# Nanobody design against a Bacteroidota LytTR family transcriptional regulator

Target, a LytTR family transcriptional regulator: MEESPNNTLKPIVLKTSVGFIFYDYIEVIMCCADGNNTIVFTTLKESSVKILHRISYIEKKYQNEKFLRCHKSYMINLVYLEKLLVKTHQAQLKGGYTVPLSNDCWRKLRNLTETSI

Starting nanobody, numbered sequentially along the chain: QVKLEESGGGLVQAGGSLRLSCAASERTDSIKTMAWFRQAPGAEREFVAVINLSDGSTYYADSVKGRFTISRDNAKVTVYLQMNNLKREDTAVYFCAVSEHGPLRSAPKHYKYWGQGTQVTVSS

Predicted structure:
Amino acid sequence: MEESPNNTLKPIVLKTSVGFIFYDYIEVIMCCADGNNTIVFTTLKESSVKILHRISYIEKKYQNEKFLRCHKSYMINLVYLEKLLVKTHQAQLKGGYTVPLSNDCWRKLRNLTETSI
Amino acid sequence: QVKLEESGGGLVQAGGSLRLSCAASERTDSIKTMAWFRQAPGAEREFVAVINLSDGSTYYADSVKGRFTISRDNAKVTVYLQMNNLKREDTAVYFCAVSEHGPLRSAPKHYKYWGQGTQVTVSS
Repeated sequence: MEESPNNTLKPIVLKTSVGFIFYDYIEVIMCCADGNNTIVFTTLKESSVKILHRISYIEKKYQNEKFLRCHKSYMINLVYLEKLLVKTHQAQLKGGYTVPLSNDCWRKLRNLTETSI
Repeated sequence: QVKLEESGGGLVQAGGSLRLSCAASERTDSIKTMAWFRQAPGAEREFVAVINLSDGSTYYADSVKGRFTISRDNAKVTVYLQMNNLKREDTAVYFCAVSEHGPLRSAPKHYKYWGQGTQVTVSS
């Protein structure tokens, strides 16, 4: 019997100033627009990394993941969604992140919570 | 490198008010968020409030919600913490912190630059 090597590259591949960085879906908490670039926040020791792509590029490339473009400046991983803040229309994520939600995204997320109950 | 100056601390009776301010020593477009933390003797540093300097969005710790208001002065990189209806539990050293990133973050580890702190003491 032979152990299968676990040599598959992590599925999220993002360009940095020095090369390419690889993430599993679960390692990415959220993204934040930074001019023409994106800051990716992770669960790893290097908790933020500058990516040489616009947030819209990353959104389109990974549209089949559970990432939600919740605001013109923010994209979140729904696995980390912890709270929806009713008064301010904000999402709070595990790890201590709070981001605004566009009106469309607020309605989508609120409707999901109502369906689950 | 950013130097932060807190002011406005002092002694106040319970139910009273104080207004803290925090100014960056240099104007820099790289500062995106500014936050207040506090630390009572023998306790860990606790999140109080944070503001995004670009869009004005805010987030508050549950313990201060409705009593404290964070605000900004965009002409200077300066934030204020209006503290109303102060309680003995609010006694602490209050620290200003800044971040280069836009998300409102409530953990101290996310902040690179810190002020020296200003003492707030609430007497009964």

All structures and effects described here were predicted by a model, and none was tested experimentally.

Round 1. The binder's CDR3 received p.Pro103Ile and p.Ser106Lys. Pro103 had rested against target Met30, Cys32, Phe41 and Tyr74, and Ser106 had hydrogen-bonded backbone to backbone with target Gly96. With both mutations, predicted binding went down sharply. No reliable binding mode emerged, and the loss could not be assigned to either mutation.

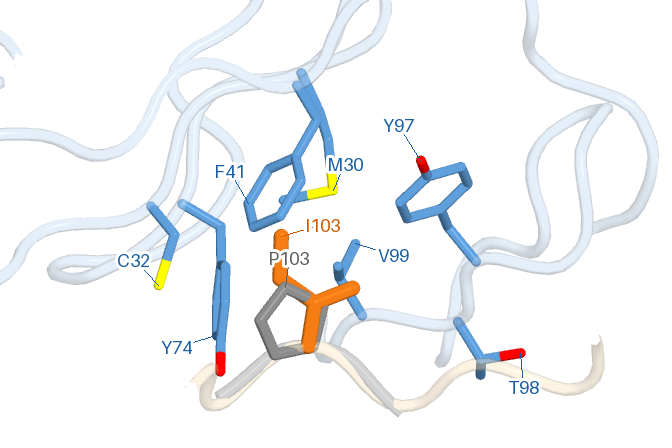
p.Pro103Ile, laid onto the earlier pose, near target Met30, Cys32, Phe41 and Tyr74, with the old side chain gray, the new one orange and target residues blue. Only one of the repeated predictions is pictured each time, with dashes for its possible hydrogen bonds; the text follows the consensus of the predictions, so the two can differ.

Round 2. p.His110Phe replaced a CDR3 histidine that lay against target Tyr97 and hydrogen-bonded to the backbone of target Gly95. Predicted affinity was lower than the working design's. Phenylalanine kept the Tyr97 contact, but its ring cannot make the hydrogen bond, which probably explained the loss.

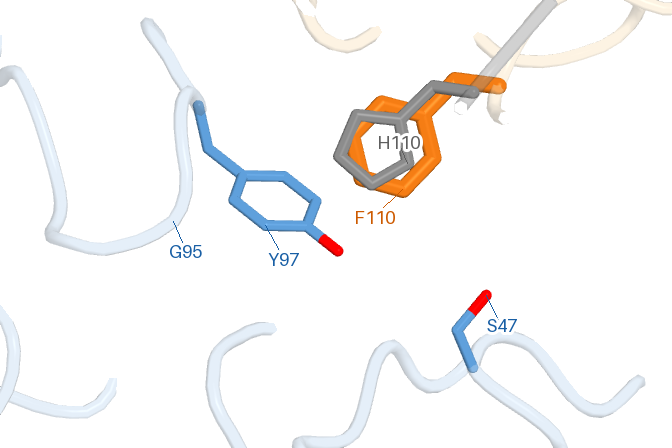
p.His110Phe beside target Ser47, Gly95 and Tyr97.

Round 3. p.Pro103Leu was paired with p.Arg105Tyr, changing the proline on the target's Met30–Phe41 patch and a CDR3 arginine that leaned on target Tyr97. The model suggested that the pair left affinity far lower than before. It could not place the binder with confidence; two bulky replacements may have crowded the loop.

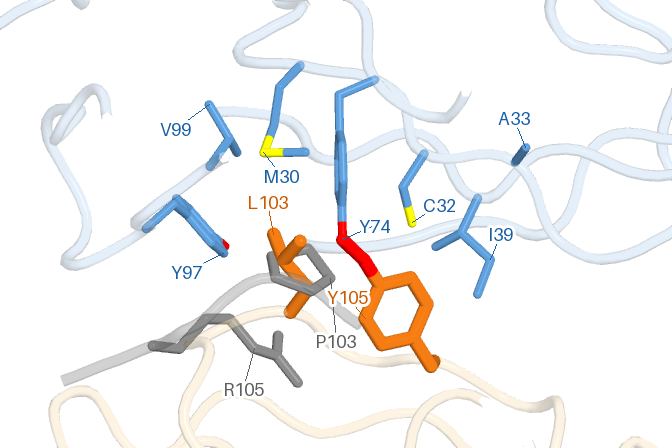
p.Pro103Leu and p.Arg105Tyr near target Met30, Cys32, Tyr74 and Tyr97.

Round 4. p.Pro103Met altered only the residue seated against target Met30, Cys32, Phe41 and Tyr74. The variant was predicted to bind much more loosely and had no dependable pose. Hydrophobicity alone was evidently insufficient, perhaps because a long, flexible side chain suited this site less than a compact one.

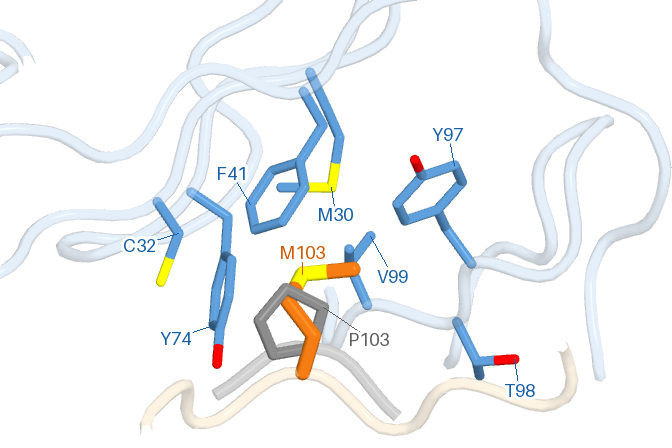
p.Pro103Met among target Met30, Cys32, Phe41 and Tyr74.

Round 5. p.Thr58Val, in CDR2, accompanied p.Pro103Asp. Thr58 had made a backbone hydrogen bond to target Gln90, while Pro103 covered the patch around target Met30. Computed affinity was far below the working design's, and the binder's placement was uncertain. Burying a carboxylate against a largely nonpolar surface was a plausible cause, though neither mutation was isolated.

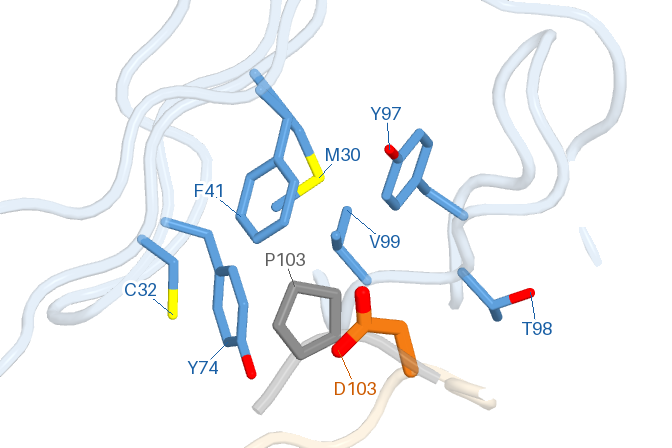
p.Pro103Asp facing target Met30, Cys32, Phe41 and Tyr74.

Round 6. p.Pro103Trp and p.Leu104Ser changed adjacent CDR3 residues. Beside the proline's seat on the Met30 patch, Leu104 had met target Thr98 through both packing and a backbone-to-backbone hydrogen bond. The modelled interaction lost much of its strength, and no convincing complex formed. Tryptophan may have been too large, serine too small, or both.

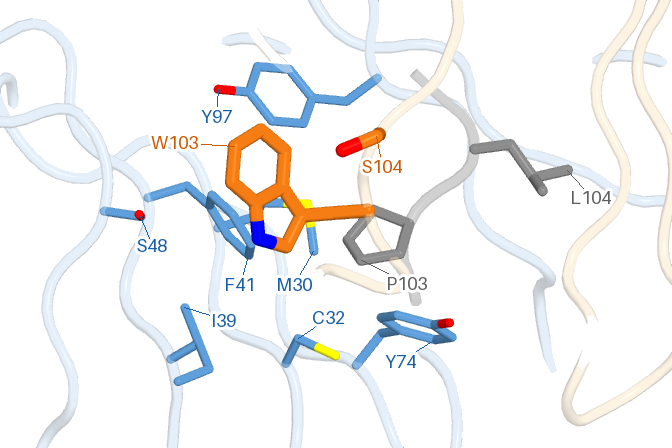
p.Pro103Trp and p.Leu104Ser, laid onto the earlier pose, near target Met30, Cys32, Phe41 and Tyr74.

Round 7. p.Ser57Thr added a methyl group to a CDR2 residue that only grazed target Gln90. Predicted binding stayed about the same, and the working design kept its serine. Threonine made equally marginal contact with Gln90, suggesting that this position contributed little.

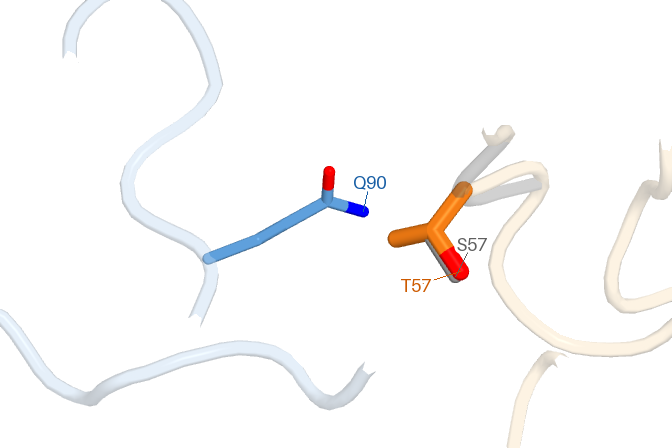
p.Ser57Thr beside target Gln90.

Round 8. p.Gly102Tyr and p.Leu104His were introduced in CDR3. The Gly102 backbone had hydrogen-bonded to target Tyr74, and Leu104 had paired with target Thr98. The variant's expected affinity was much lower than the working design's. With no trustworthy pose, the cause stayed open, although glycine can fit tight spaces and backbone angles that exclude tyrosine.

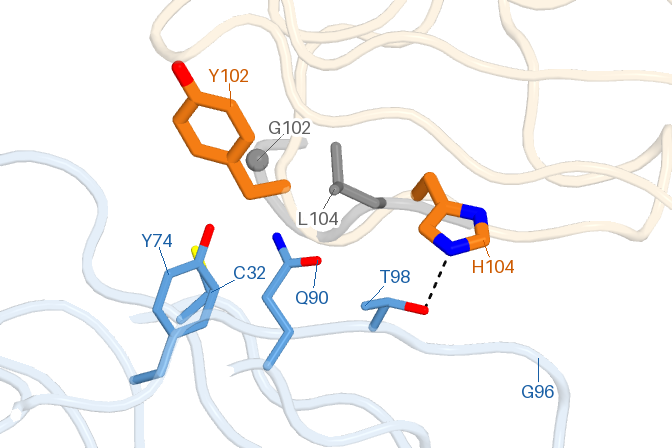
p.Gly102Tyr and p.Leu104His near target Cys32, Tyr74, Gly96 and Thr98.

Round 9. p.Pro103Phe came with p.Ser106Gln, replacing the proline against the target's Met30 patch and the serine bonded to target Gly96. The model put affinity far lower than before and settled on no clear arrangement. An aromatic ring may have overfilled the proline's site, but glutamine's share was unknown.

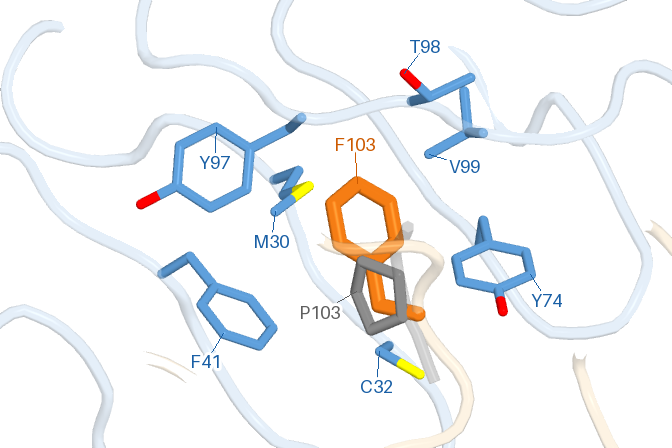
p.Pro103Phe near target Met30, Cys32, Phe41 and Tyr74.

Round 10. p.Pro103Leu was tried alone, at the residue touching target Met30, Cys32, Phe41 and Tyr74. This binder was predicted to hold the target more loosely than the working design. Leucine retained Met30, Phe41 and Tyr74 but exchanged Cys32 for Tyr97. Binder Asp62 gained a salt bridge to target Lys83, while binder Gly102 lost its hydrogen bond to Tyr74, suggesting that the larger side chain displaced the loop. The milder loss than in round 3 implied that Tyr105 had added to the damage there.

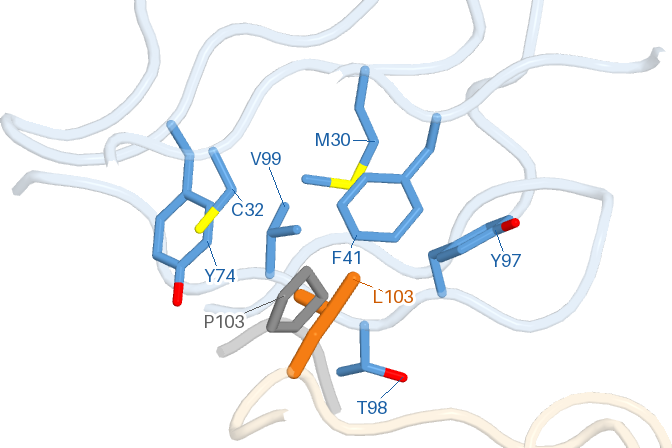
p.Pro103Leu among target Met30, Phe41, Tyr74 and Tyr97.

Round 11. p.Gly102Gln and p.Pro103Ser replaced the glycine bonded to target Tyr74 and the proline on the neighboring nonpolar patch. Computed affinity fell far below the working design's, without a credible pose. Added bulk at 102 or lost hydrophobic surface at 103 could each have been responsible.

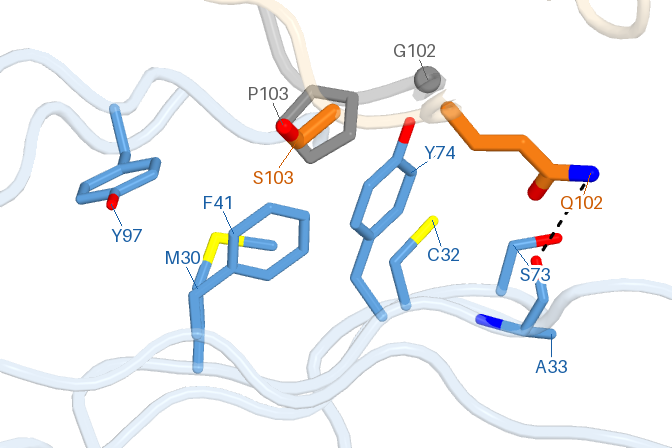
p.Gly102Gln and p.Pro103Ser near target Met30, Cys32, Phe41 and Tyr74.

Round 12. p.Pro103Val was combined with p.His110Phe. Pro103 had touched target Met30, Cys32, Phe41 and Tyr74, and His110 had engaged target Gly95 and Tyr97. The modelled interaction gained strength, and this variant became the working design. Val103 sat against Met30 and Phe41, Phe110 lay on Tyr97, and binder Lys32 in CDR1 gained a salt bridge to target Asp34. Since Phe110 alone had been unfavorable, valine probably drove the gain, at least in this pairing. It is nonpolar and close to proline in size.

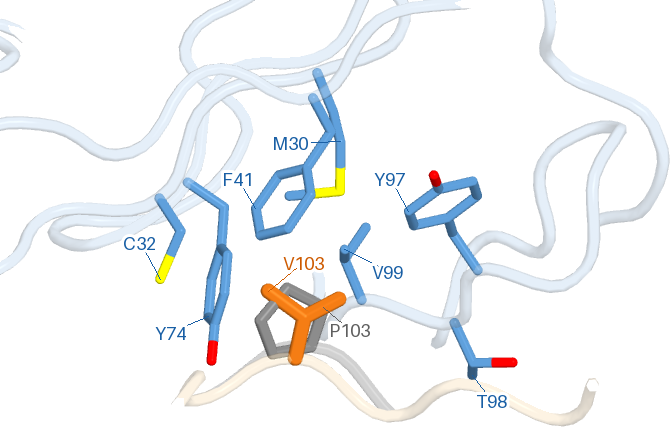
p.Pro103Val beside target Met30, Cys32, Phe41 and Tyr74.

Round 13. p.Gly102Ile put a branched side chain on the residue whose backbone bonded to target Tyr74. Predicted binding dropped steeply from the working design's, and no reliable pose remained. Consistent with rounds 8 and 11, this single mutation suggested that the position needed glycine's small size or backbone freedom.

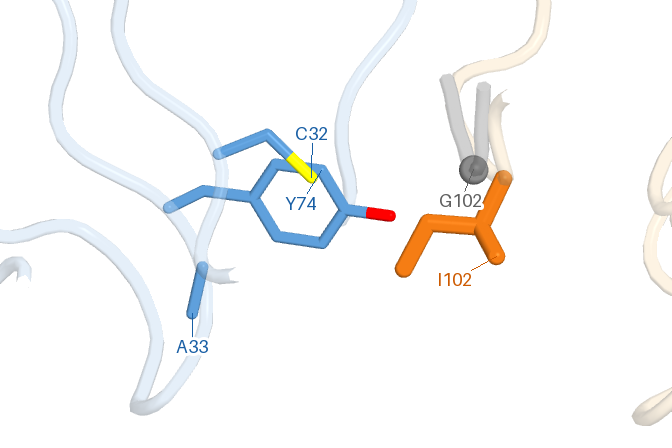
p.Gly102Ile near target Cys32, Ala33 and Tyr74.

Round 14. p.Ala107Leu and p.Phe110Leu were made in CDR3. Ala107 had no consistent target contact, whereas Phe110 rested on target Tyr97. Expected affinity was higher than the working design's, and both mutations were carried forward. Leu107 reached target Gly95 and Gly96, Leu110 stayed on Tyr97, and binder Val103 also met Tyr97. Glycines leave backbone exposed for a leucine to cover, which may have helped, but the two mutations were not separated.

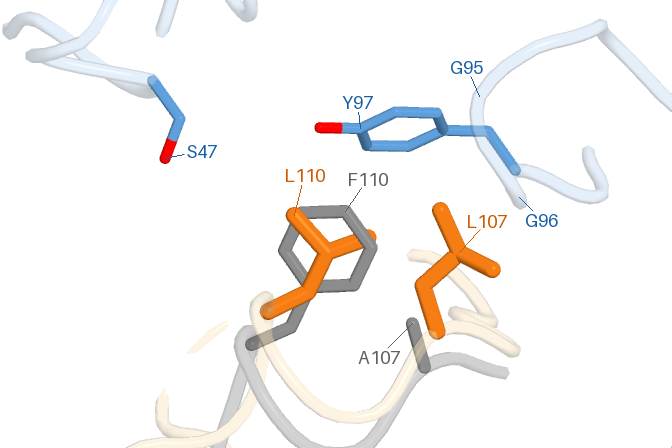
p.Ala107Leu and p.Phe110Leu near target Gly95, Gly96 and Tyr97.

Round 15. p.Arg105Gly removed the binder side chain that leaned on target Tyr97. The model left affinity lower than before. Gly105 merely brushed target Gly96, binder Leu107 lost its Gly96 contact, and binder Val103 traded target Tyr74 for Cys32. Less packing on Tyr97 and a more flexible loop were the likely costs.

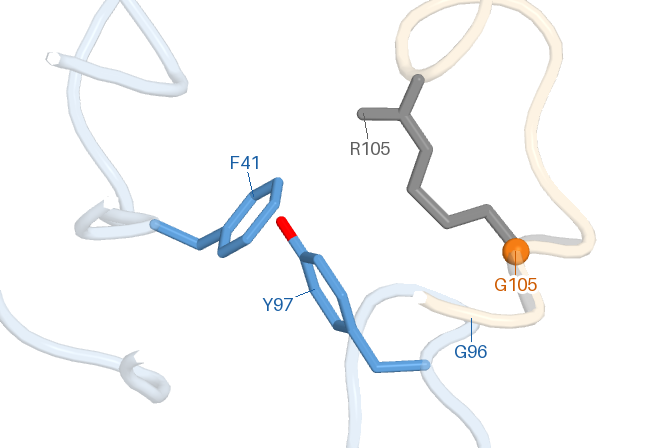
p.Arg105Gly near target Phe41, Gly96 and Tyr97.

Round 16. p.Arg105Leu replaced the same arginine on target Tyr97. The binder was predicted to bind more tightly, and the mutation was kept. Leucine preserved the Tyr97 contact, probably offering a nonpolar surface without arginine's charge or flexibility. Binder Val103 again traded target Tyr74 for Cys32, so that shift alone could not explain the opposite outcomes of glycine and leucine.

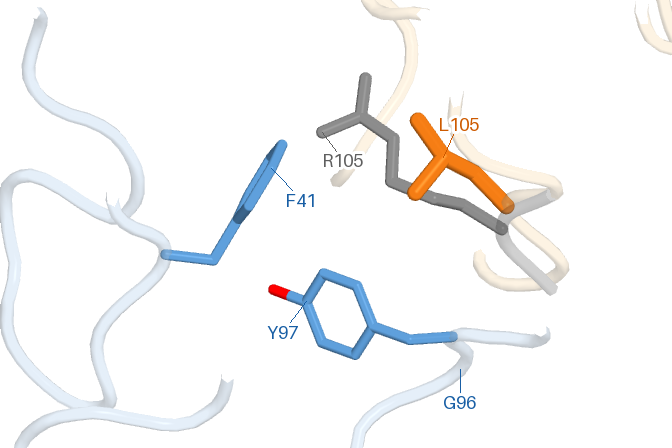
p.Arg105Leu near target Phe41, Gly96 and Tyr97.

The best design overall carried p.Pro103Val, p.Arg105Leu, p.Ala107Leu and p.His110Leu. Its interface was modelled with confidence, and its predicted binding was far better than the starting nanobody's.

Final sequence: QVKLEESGGGLVQAGGSLRLSCAASERTDSIKTMAWFRQAPGAEREFVAVINLSDGSTYYADSVKGRFTISRDNAKVTVYLQMNNLKREDTAVYFCAVSEHGVLLSLPKLYKYWGQGTQVTVSS

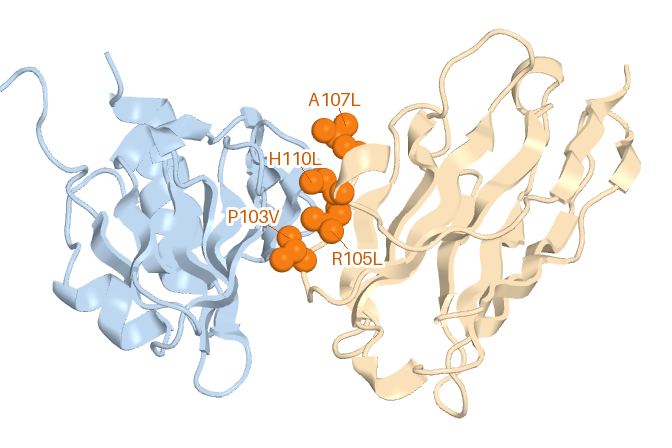
The final complex, with the target pale blue, the binder pale orange and side chains that differ from the start as orange spheres.

The predictions favored a CDR3 that paired its backbone with a target strand and covered the adjoining surface with modestly sized aliphatic side chains. Binder Leu104 and Ser106 hydrogen-bonded to the backbones of target Thr98 and Gly96. Val103 occupied the site formed by target Met30, Cys32, Phe41 and Tyr97, leucines at 105 and 110 lay on Tyr97, and Leu107 covered Gly95 and Gly96. Binder Gly102 kept its backbone bond to target Tyr74.

Around this core, binder His101 rested on target Ile39 and Phe41, Tyr59 met Leu85, Gln92 and Thr98, Thr58 bonded to Gln90, and Lys32 paired with Asp34. None of these binder residues was varied alone, nor were Leu104 and Ser106, so their side-chain preferences remained unsettled.

The predictions argued for glycine at binder position 102, a compact nonpolar residue at 103 and an aliphatic side chain at 105. They argued against bulk at 102, glycine at 105 and phenylalanine at 110 as a lone change. Every variant with a polar residue, or one larger than valine, at 103 also fared worse, though most carried a second mutation.